Side-chain changes in a minibinder against a YCII-related protein

The surface this binder covers lies on a YCII-related domain-containing protein from Saccharomycetales. It includes a largely nonpolar helical face and a lysine-rich tail at the C-terminus. The 77-residue minibinder laid its first helix along that face, while the following loop and second helix met the tail. All structures and binding outcomes here were computed, not measured.

Target sequence: MVEWCVIVYDKPGSDRSAFRPQHLAAIPALVEQGKLVCAGAIYNEPKSEGEAPTFAGSHLQIIADTKEEALAIVMNDIFAKEGIWDTDNIIIYRFGCAVREPKSKK

Starting binder sequence: SPPLKKEEEERILALGLFELLSVLLVMQFEDPAELTLEEAKEYLRDQGMSKAQIEKYAPEIAATFERVKREYIAKHQ

Structure prediction before any mutation:
Amino acid sequence: MVEWCVIVYDKPGSDRSAFRPQHLAAIPALVEQGKLVCAGAIYNEPKSEGEAPTFAGSHLQIIADTKEEALAIVMNDIFAKEGIWDTDNIIIYRFGCAVREPKSKK
Amino acid sequence: SPPLKKEEEERILALGLFELLSVLLVMQFEDPAELTLEEAKEYLRDQGMSKAQIEKYAPEIAATFERVKREYIAKHQ
């Protein structure tokens, strides 16, 4: 069982907002299948105090036996299919996770 | 679209997004029963929802968060 870290930035001028509900809706199934162990948005620098963050891209940590299988999960995402992600410039590398904990209250 | 229909469509989309984010939030916690509404609102802001949107839909957000939390806990007992 191999873990892969993925960084993929949004294409310049793209706007993920129209497809973000579909992207988010697919995440629980990937988690339940054991294929996705971490995912989140990469934020742009804040423009002003109190404004909601804007998105520069995505970070994913995928469980797959090969790099090709991990990339297939990326390419199946609505953000890949709709041309939101700059899939020509995916950063992907094998990751040796030393620690992982669920969030907890103090 | 008539203004009322467009406003209702925007409301449906915003509350749908909040429900999805609530599911993702509770999934991250060891004991989601202890998550508070204020923590949920903080997460919504981190996930790109504006303070104005959160205030506009505050009662619906509170009701949806408690339902999602309850349903998630029951499903994973």

Each round made one change to the binder and compared it with the best design so far. Round 1 tried E30→Y at a loop glutamate that rested against target P102 and shared a backbone hydrogen bond with target K103. For this variant, the predicted strength of binding shrank sharply. It could not be placed on the target with confidence, so its contacts offered no explanation, and E30 stayed.

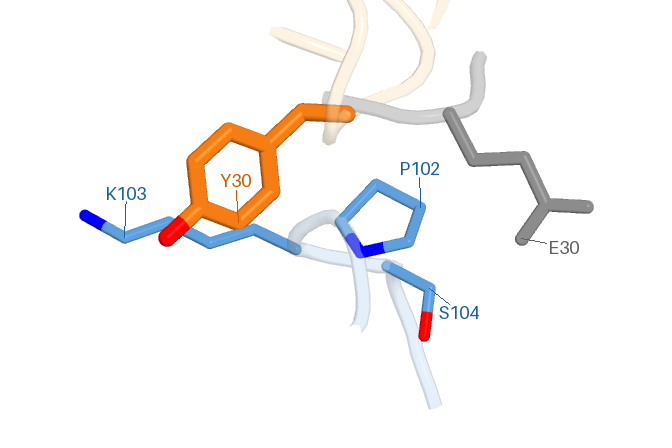
E30→Y laid onto the earlier design's pose near target P102, K103 and S104, with the old side chain gray, the new one orange and target residues blue. Here and below, any dashes link polar atoms that lie close in one sampled model; only those that persist from model to model count as bonds in the text.

Round 2 made E39→D in the second helix, where the glutamate lay against target K105 and formed a salt bridge with it. The change was predicted to be an improvement and was carried forward. Aspartate kept both interactions, and binder E34 gained a hydrogen bond to the backbone of target K105. The shorter acid may have let the tail settle differently against the binder's loop.

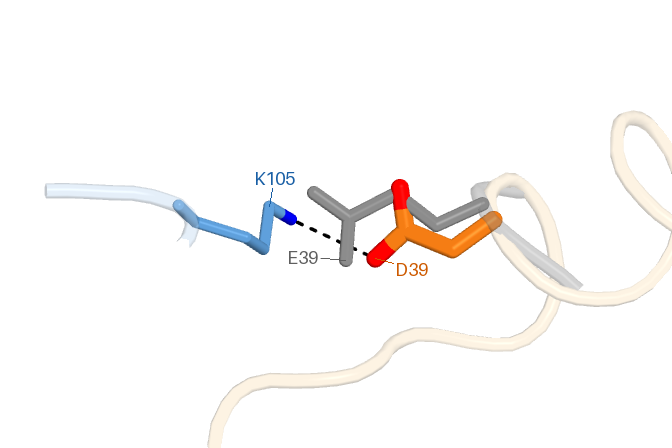
E39→D beside target K105.

Round 3 tried E30→P, replacing the glutamate that met target P102 and K103. Checked in silico, it looked like a wash and was not kept. Proline still touched P102 but, having no amide hydrogen to donate, lacked the backbone bond to K103. Hydrogen bonds from binder Q28 to target K103 and from binder Q47 to target R20 were also lost, perhaps offset by new contact between binder L17 and target P21.

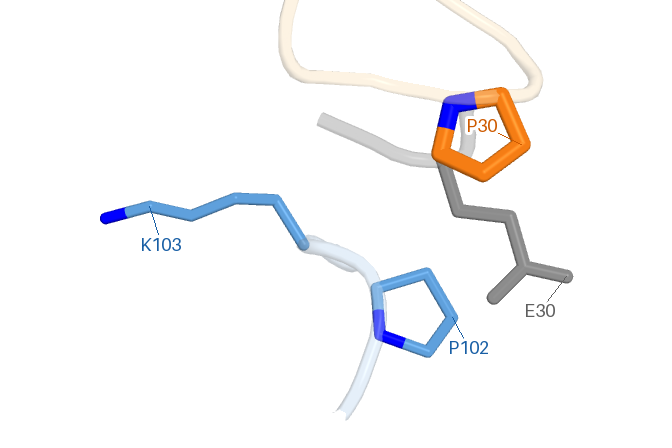
E30→P with target P102 and K103.

Round 4 made F29→Y, where the loop phenylalanine leaned on target K103 and S104. The predicted strength of binding persisted, and F29 stayed. Tyrosine touched the same residues, suggesting that its hydroxyl added little.

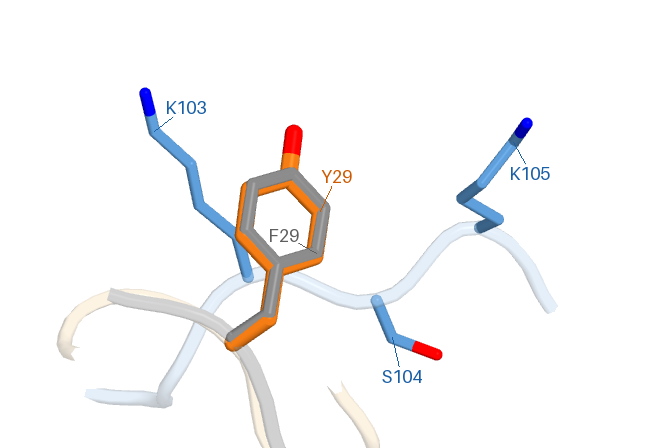
F29→Y near target K103, S104 and K105.

Round 5 tried R45→T in the second helix, removing an arginine that hydrogen-bonded to the backbone of target G50. By prediction it was a wash, and it was set aside. Threonine only grazed target A52 and P53, so the arginine's bond was probably worth little.

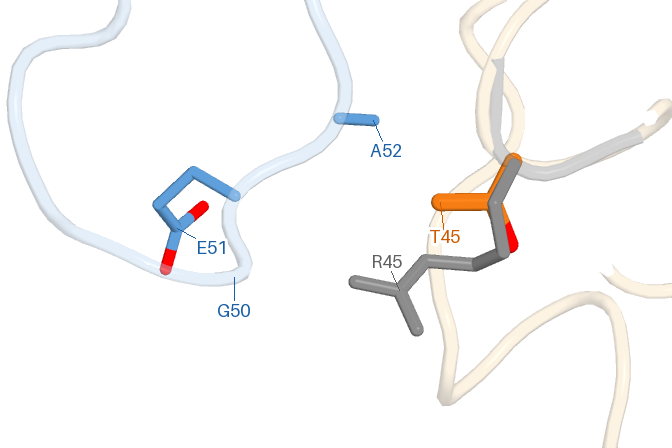
R45→T near target G50, E51 and A52.

Round 6 made L17→A in the first helix, where leucine only brushed target R20 and L24. In silico it looked like a large downgrade, and leucine was retained. Alanine made faint contact with target P21 and L24. Such light contacts did not explain the size of the loss, though leucine may have sheltered the interface edge or supported the helix's position.

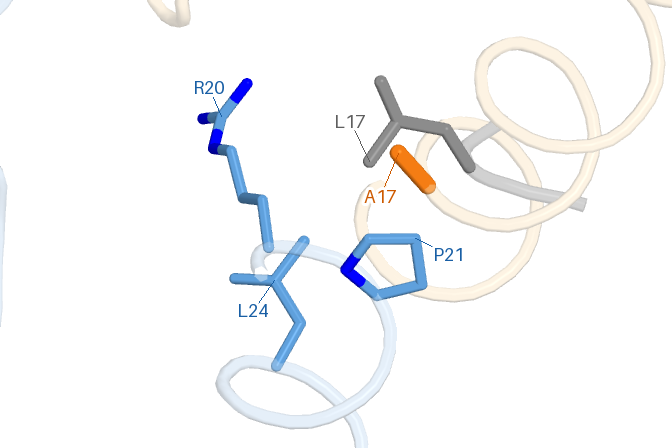
L17→A with target R20, P21 and L24.

Round 7 tried E34→N at a loop glutamate that touched target S104 and K105 and hydrogen-bonded to the latter's backbone. Computed binding held steady, and the change was dropped. Asparagine still touched K105 without that bond. Binder F29 gained contact with target K105, and binder E30 touched and hydrogen-bonded to target S104, which may have compensated.

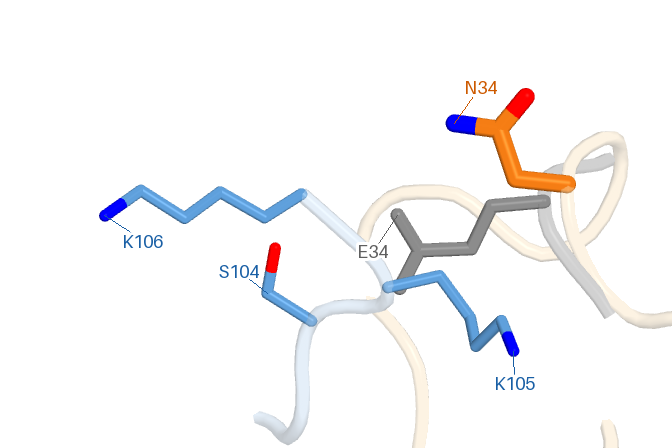
E34→N near target S104, K105 and K106.

Round 8 made M27→Y, where methionine lay across target P28 and V31. It was predicted to be a setback, so M27 remained. Tyrosine kept V31 and hydrogen-bonded to target E32, but lost P28, while binder Q28 stopped packing against target K103. A flexible nonpolar chain probably fitted here better than a rigid ring, even one that offered a new polar bond.

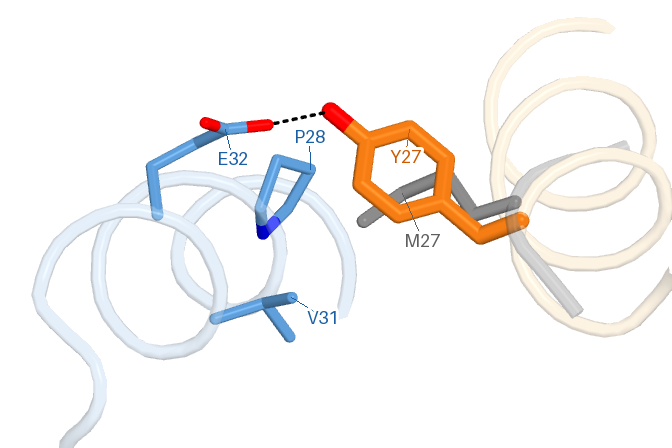
M27→Y with target P28, V31 and E32.

Round 9 tried L20→P in the first helix, at a leucine that contacted target P21, L24 and A25. Checked in silico, it looked like an upgrade, and it joined D39 in the best design so far. Proline kept target L24 and A25. Binder L17 now settled against target R20 and P21, and binder V23 reached target P28, although binder Q47 lost a hydrogen bond to target R20. Proline often disrupts helices, but here its compact ring or backbone geometry may have brought its neighbors closer to the target.

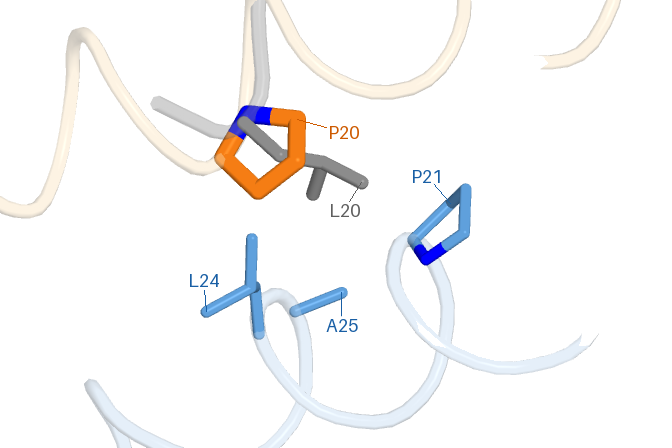
L20→P facing target P21, L24 and A25.

Round 10 made P20→V, replacing the proline that sat against target L24 and A25. The predicted strength of binding shrank, and proline stayed. Valine touched the same residues, so contacts alone did not explain the difference. With both leucine and valine behind it, proline's effect on backbone shape was a plausible cause.

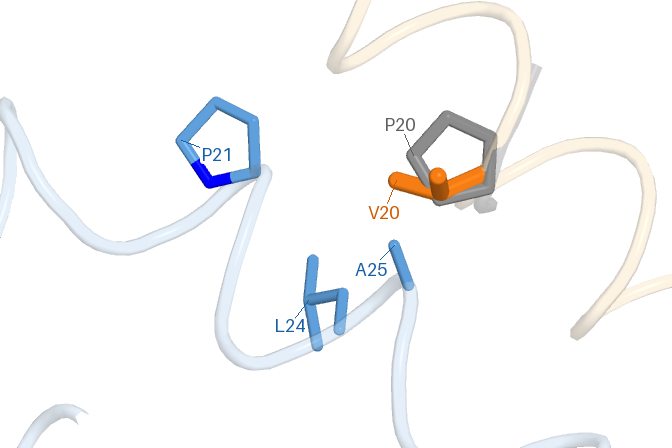
P20→V facing target P21, L24 and A25.

Round 11 tried L21→I at a binder leucine resting on target L24. The prediction was a wash, and L21 was retained. Isoleucine made the same contact, which apparently did not depend on where the side chain branched.

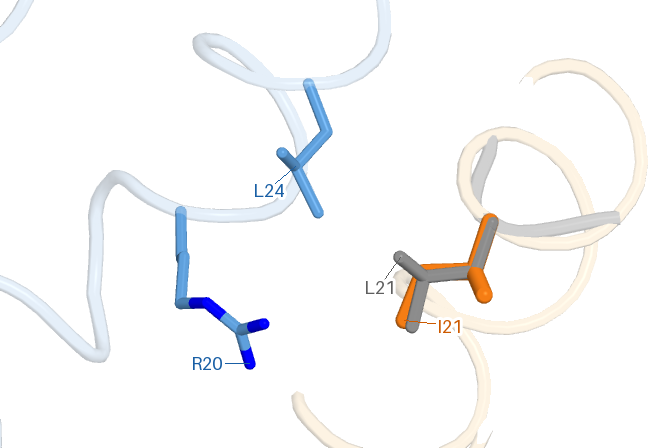
L21→I near target R20 and L24.

Round 12 made R11→E at a first-helix arginine with no lasting contact with the target. In silico the variant looked no different and was not kept. Glutamate also stayed clear of the target, probably too far away for the charge reversal to matter.

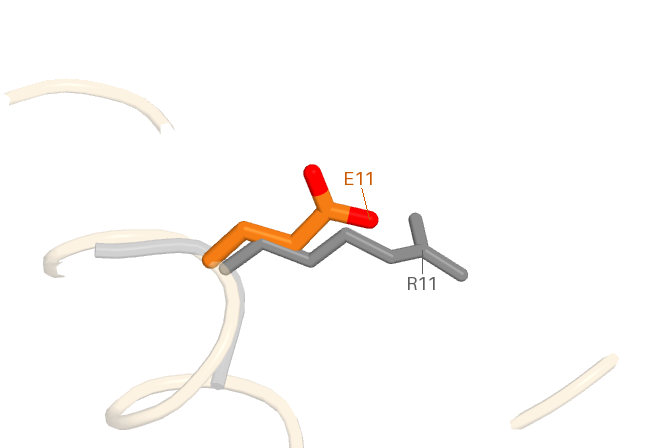
R11→E, with no target residue close enough to be drawn.

Round 13 repeated F29→Y, now with P20 in the binder and the phenylalanine still against target K103 and S104. Predicted binding again held its level, and F29 stayed. Tyrosine kept those contacts, and its hydroxyl seemed to find no useful partner.

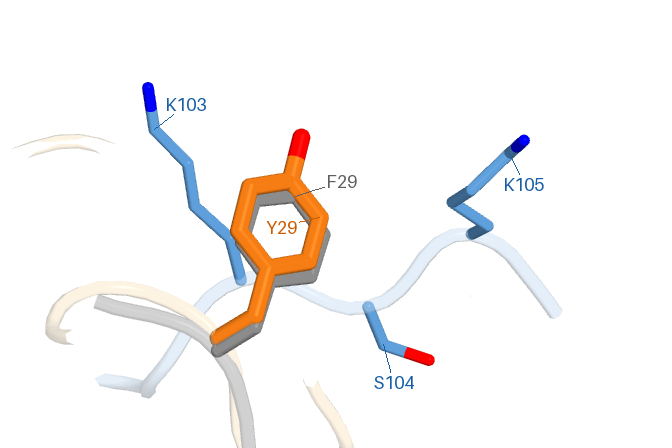
F29→Y alongside target K103, S104 and K105.

Round 14 tried D39→E, returning the aspartate that touched and salt-bridged target K105 to the original glutamate. This was computed to be a wash, so D39 remained. Glutamate kept both interactions, while binder E34 lost its bond to the K105 backbone. Aspartate's advantage in round 2 therefore seemed to depend on the surrounding design, and that bond alone could not account for it.

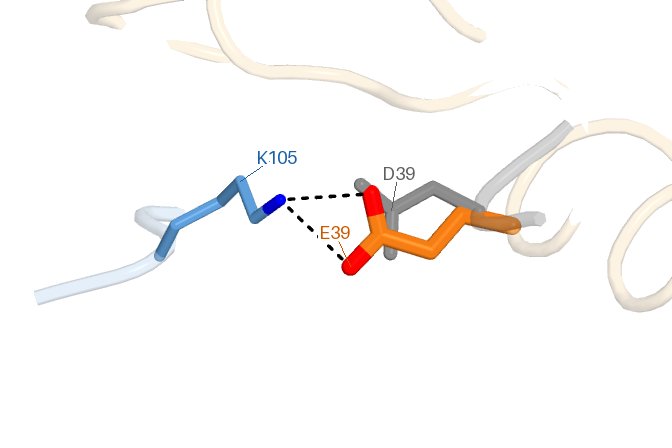
D39→E beside target K105.

Round 15 made L35→V at a loop leucine that just reached target K105. Checked in silico, it looked neutral and was set aside. Valine had no consistent target contact, binder D39 lost its packing against target K105, and binder K75 gained a salt bridge with target E32. These shifts may have been minor or may have cancelled out.

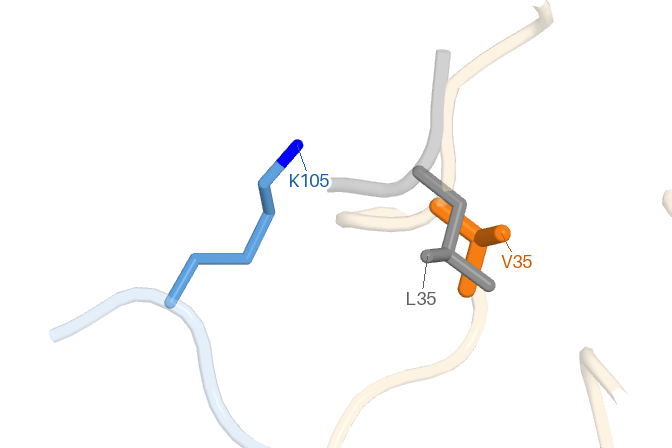
L35→V near target K105.

Round 16 tried L21→N, putting a polar residue where leucine met target L24. The modelled strength of binding persisted, and leucine stayed. Asparagine scarcely reached target L24, suggesting that this binder position contributed little despite lying at the interface.

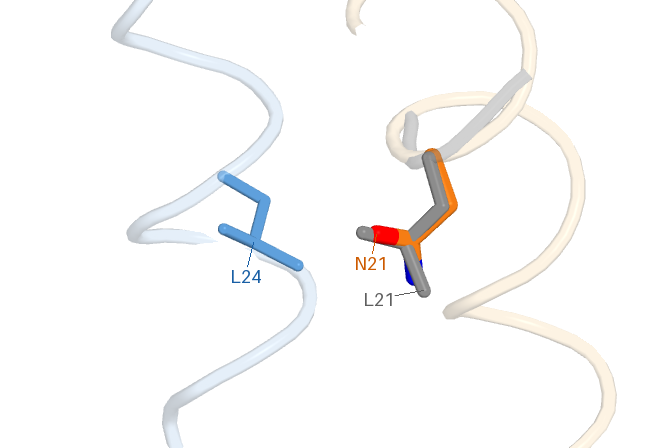
L21→N near target L24.

Round 17 made G48→L in the loop after the second helix, where glycine only skimmed target Y43, A52 and P53. It was predicted to be an improvement and was carried forward with P20 and D39. Leucine nestled against target Y43, P53, T54 and F55. It probably buried a largely nonpolar patch that glycine, with no side chain, had left uncovered.

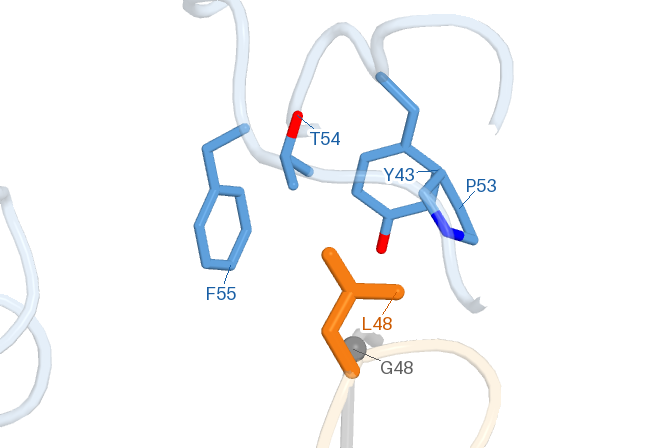
G48→L with target Y43, P53, T54 and F55.

Round 18 tried F29→W, enlarging the ring that lay against target K103 and S104. In silico it looked like a wash and was not kept. Tryptophan touched the same residues, while binder D39 lost its packing against target K105. The larger ring apparently found nothing more to cover.

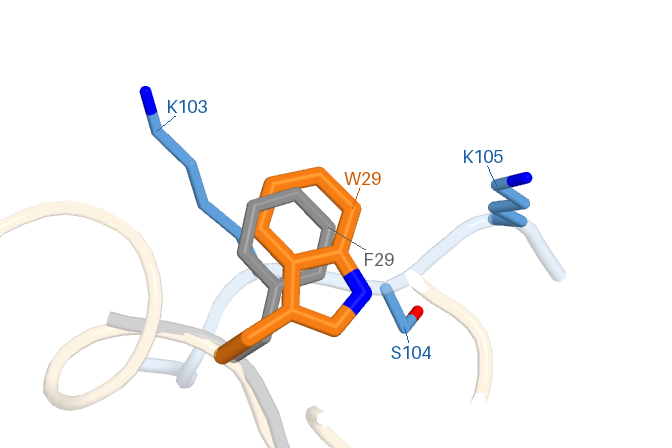
F29→W near target K103, S104 and K105.

The best design overall carried L20→P/E39→D/G48→L. It was predicted to bind far better than the start, and its interface was modelled with confidence.

Final binder sequence: SPPLKKEEEERILALGLFEPLSVLLVMQFEDPAELTLEDAKEYLRDQLMSKAQIEKYAPEIAATFERVKREYIAKHQ

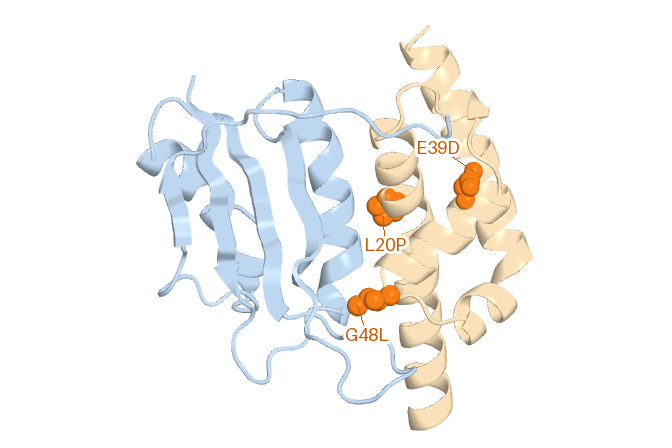
The whole final complex, with the target pale blue, the binder pale orange and the side chains of L20→P/E39→D/G48→L as orange spheres.

On the target's helical face, the predictions favored nonpolar side chains of the right shape. Binder L13, L17, P20, V23, L24 and M27 covered the stretch from target A18 to V31. Among those varied, position 17 strongly preferred leucine to alanine, position 20 preferred proline to leucine or valine, and position 27 preferred methionine to tyrosine. At binder position 48, they favored a hydrophobic leucine over glycine, reaching the patch around target Y43 and F55.

Along the target's tail, the favored design used backbone hydrogen bonds from binder Q28 and E30 to target K103, and held target K105 with binder E34 and an acid at position 39, where aspartate did at least as well as glutamate. Each aromatic residue tried served at binder position 29, and the changes at 11, 21, 34, 35 and 45 made little predicted difference. The changes the predictions argued against were tyrosine at 30 and alanine at 17 above all, followed by tyrosine at 27 and giving up the proline at 20.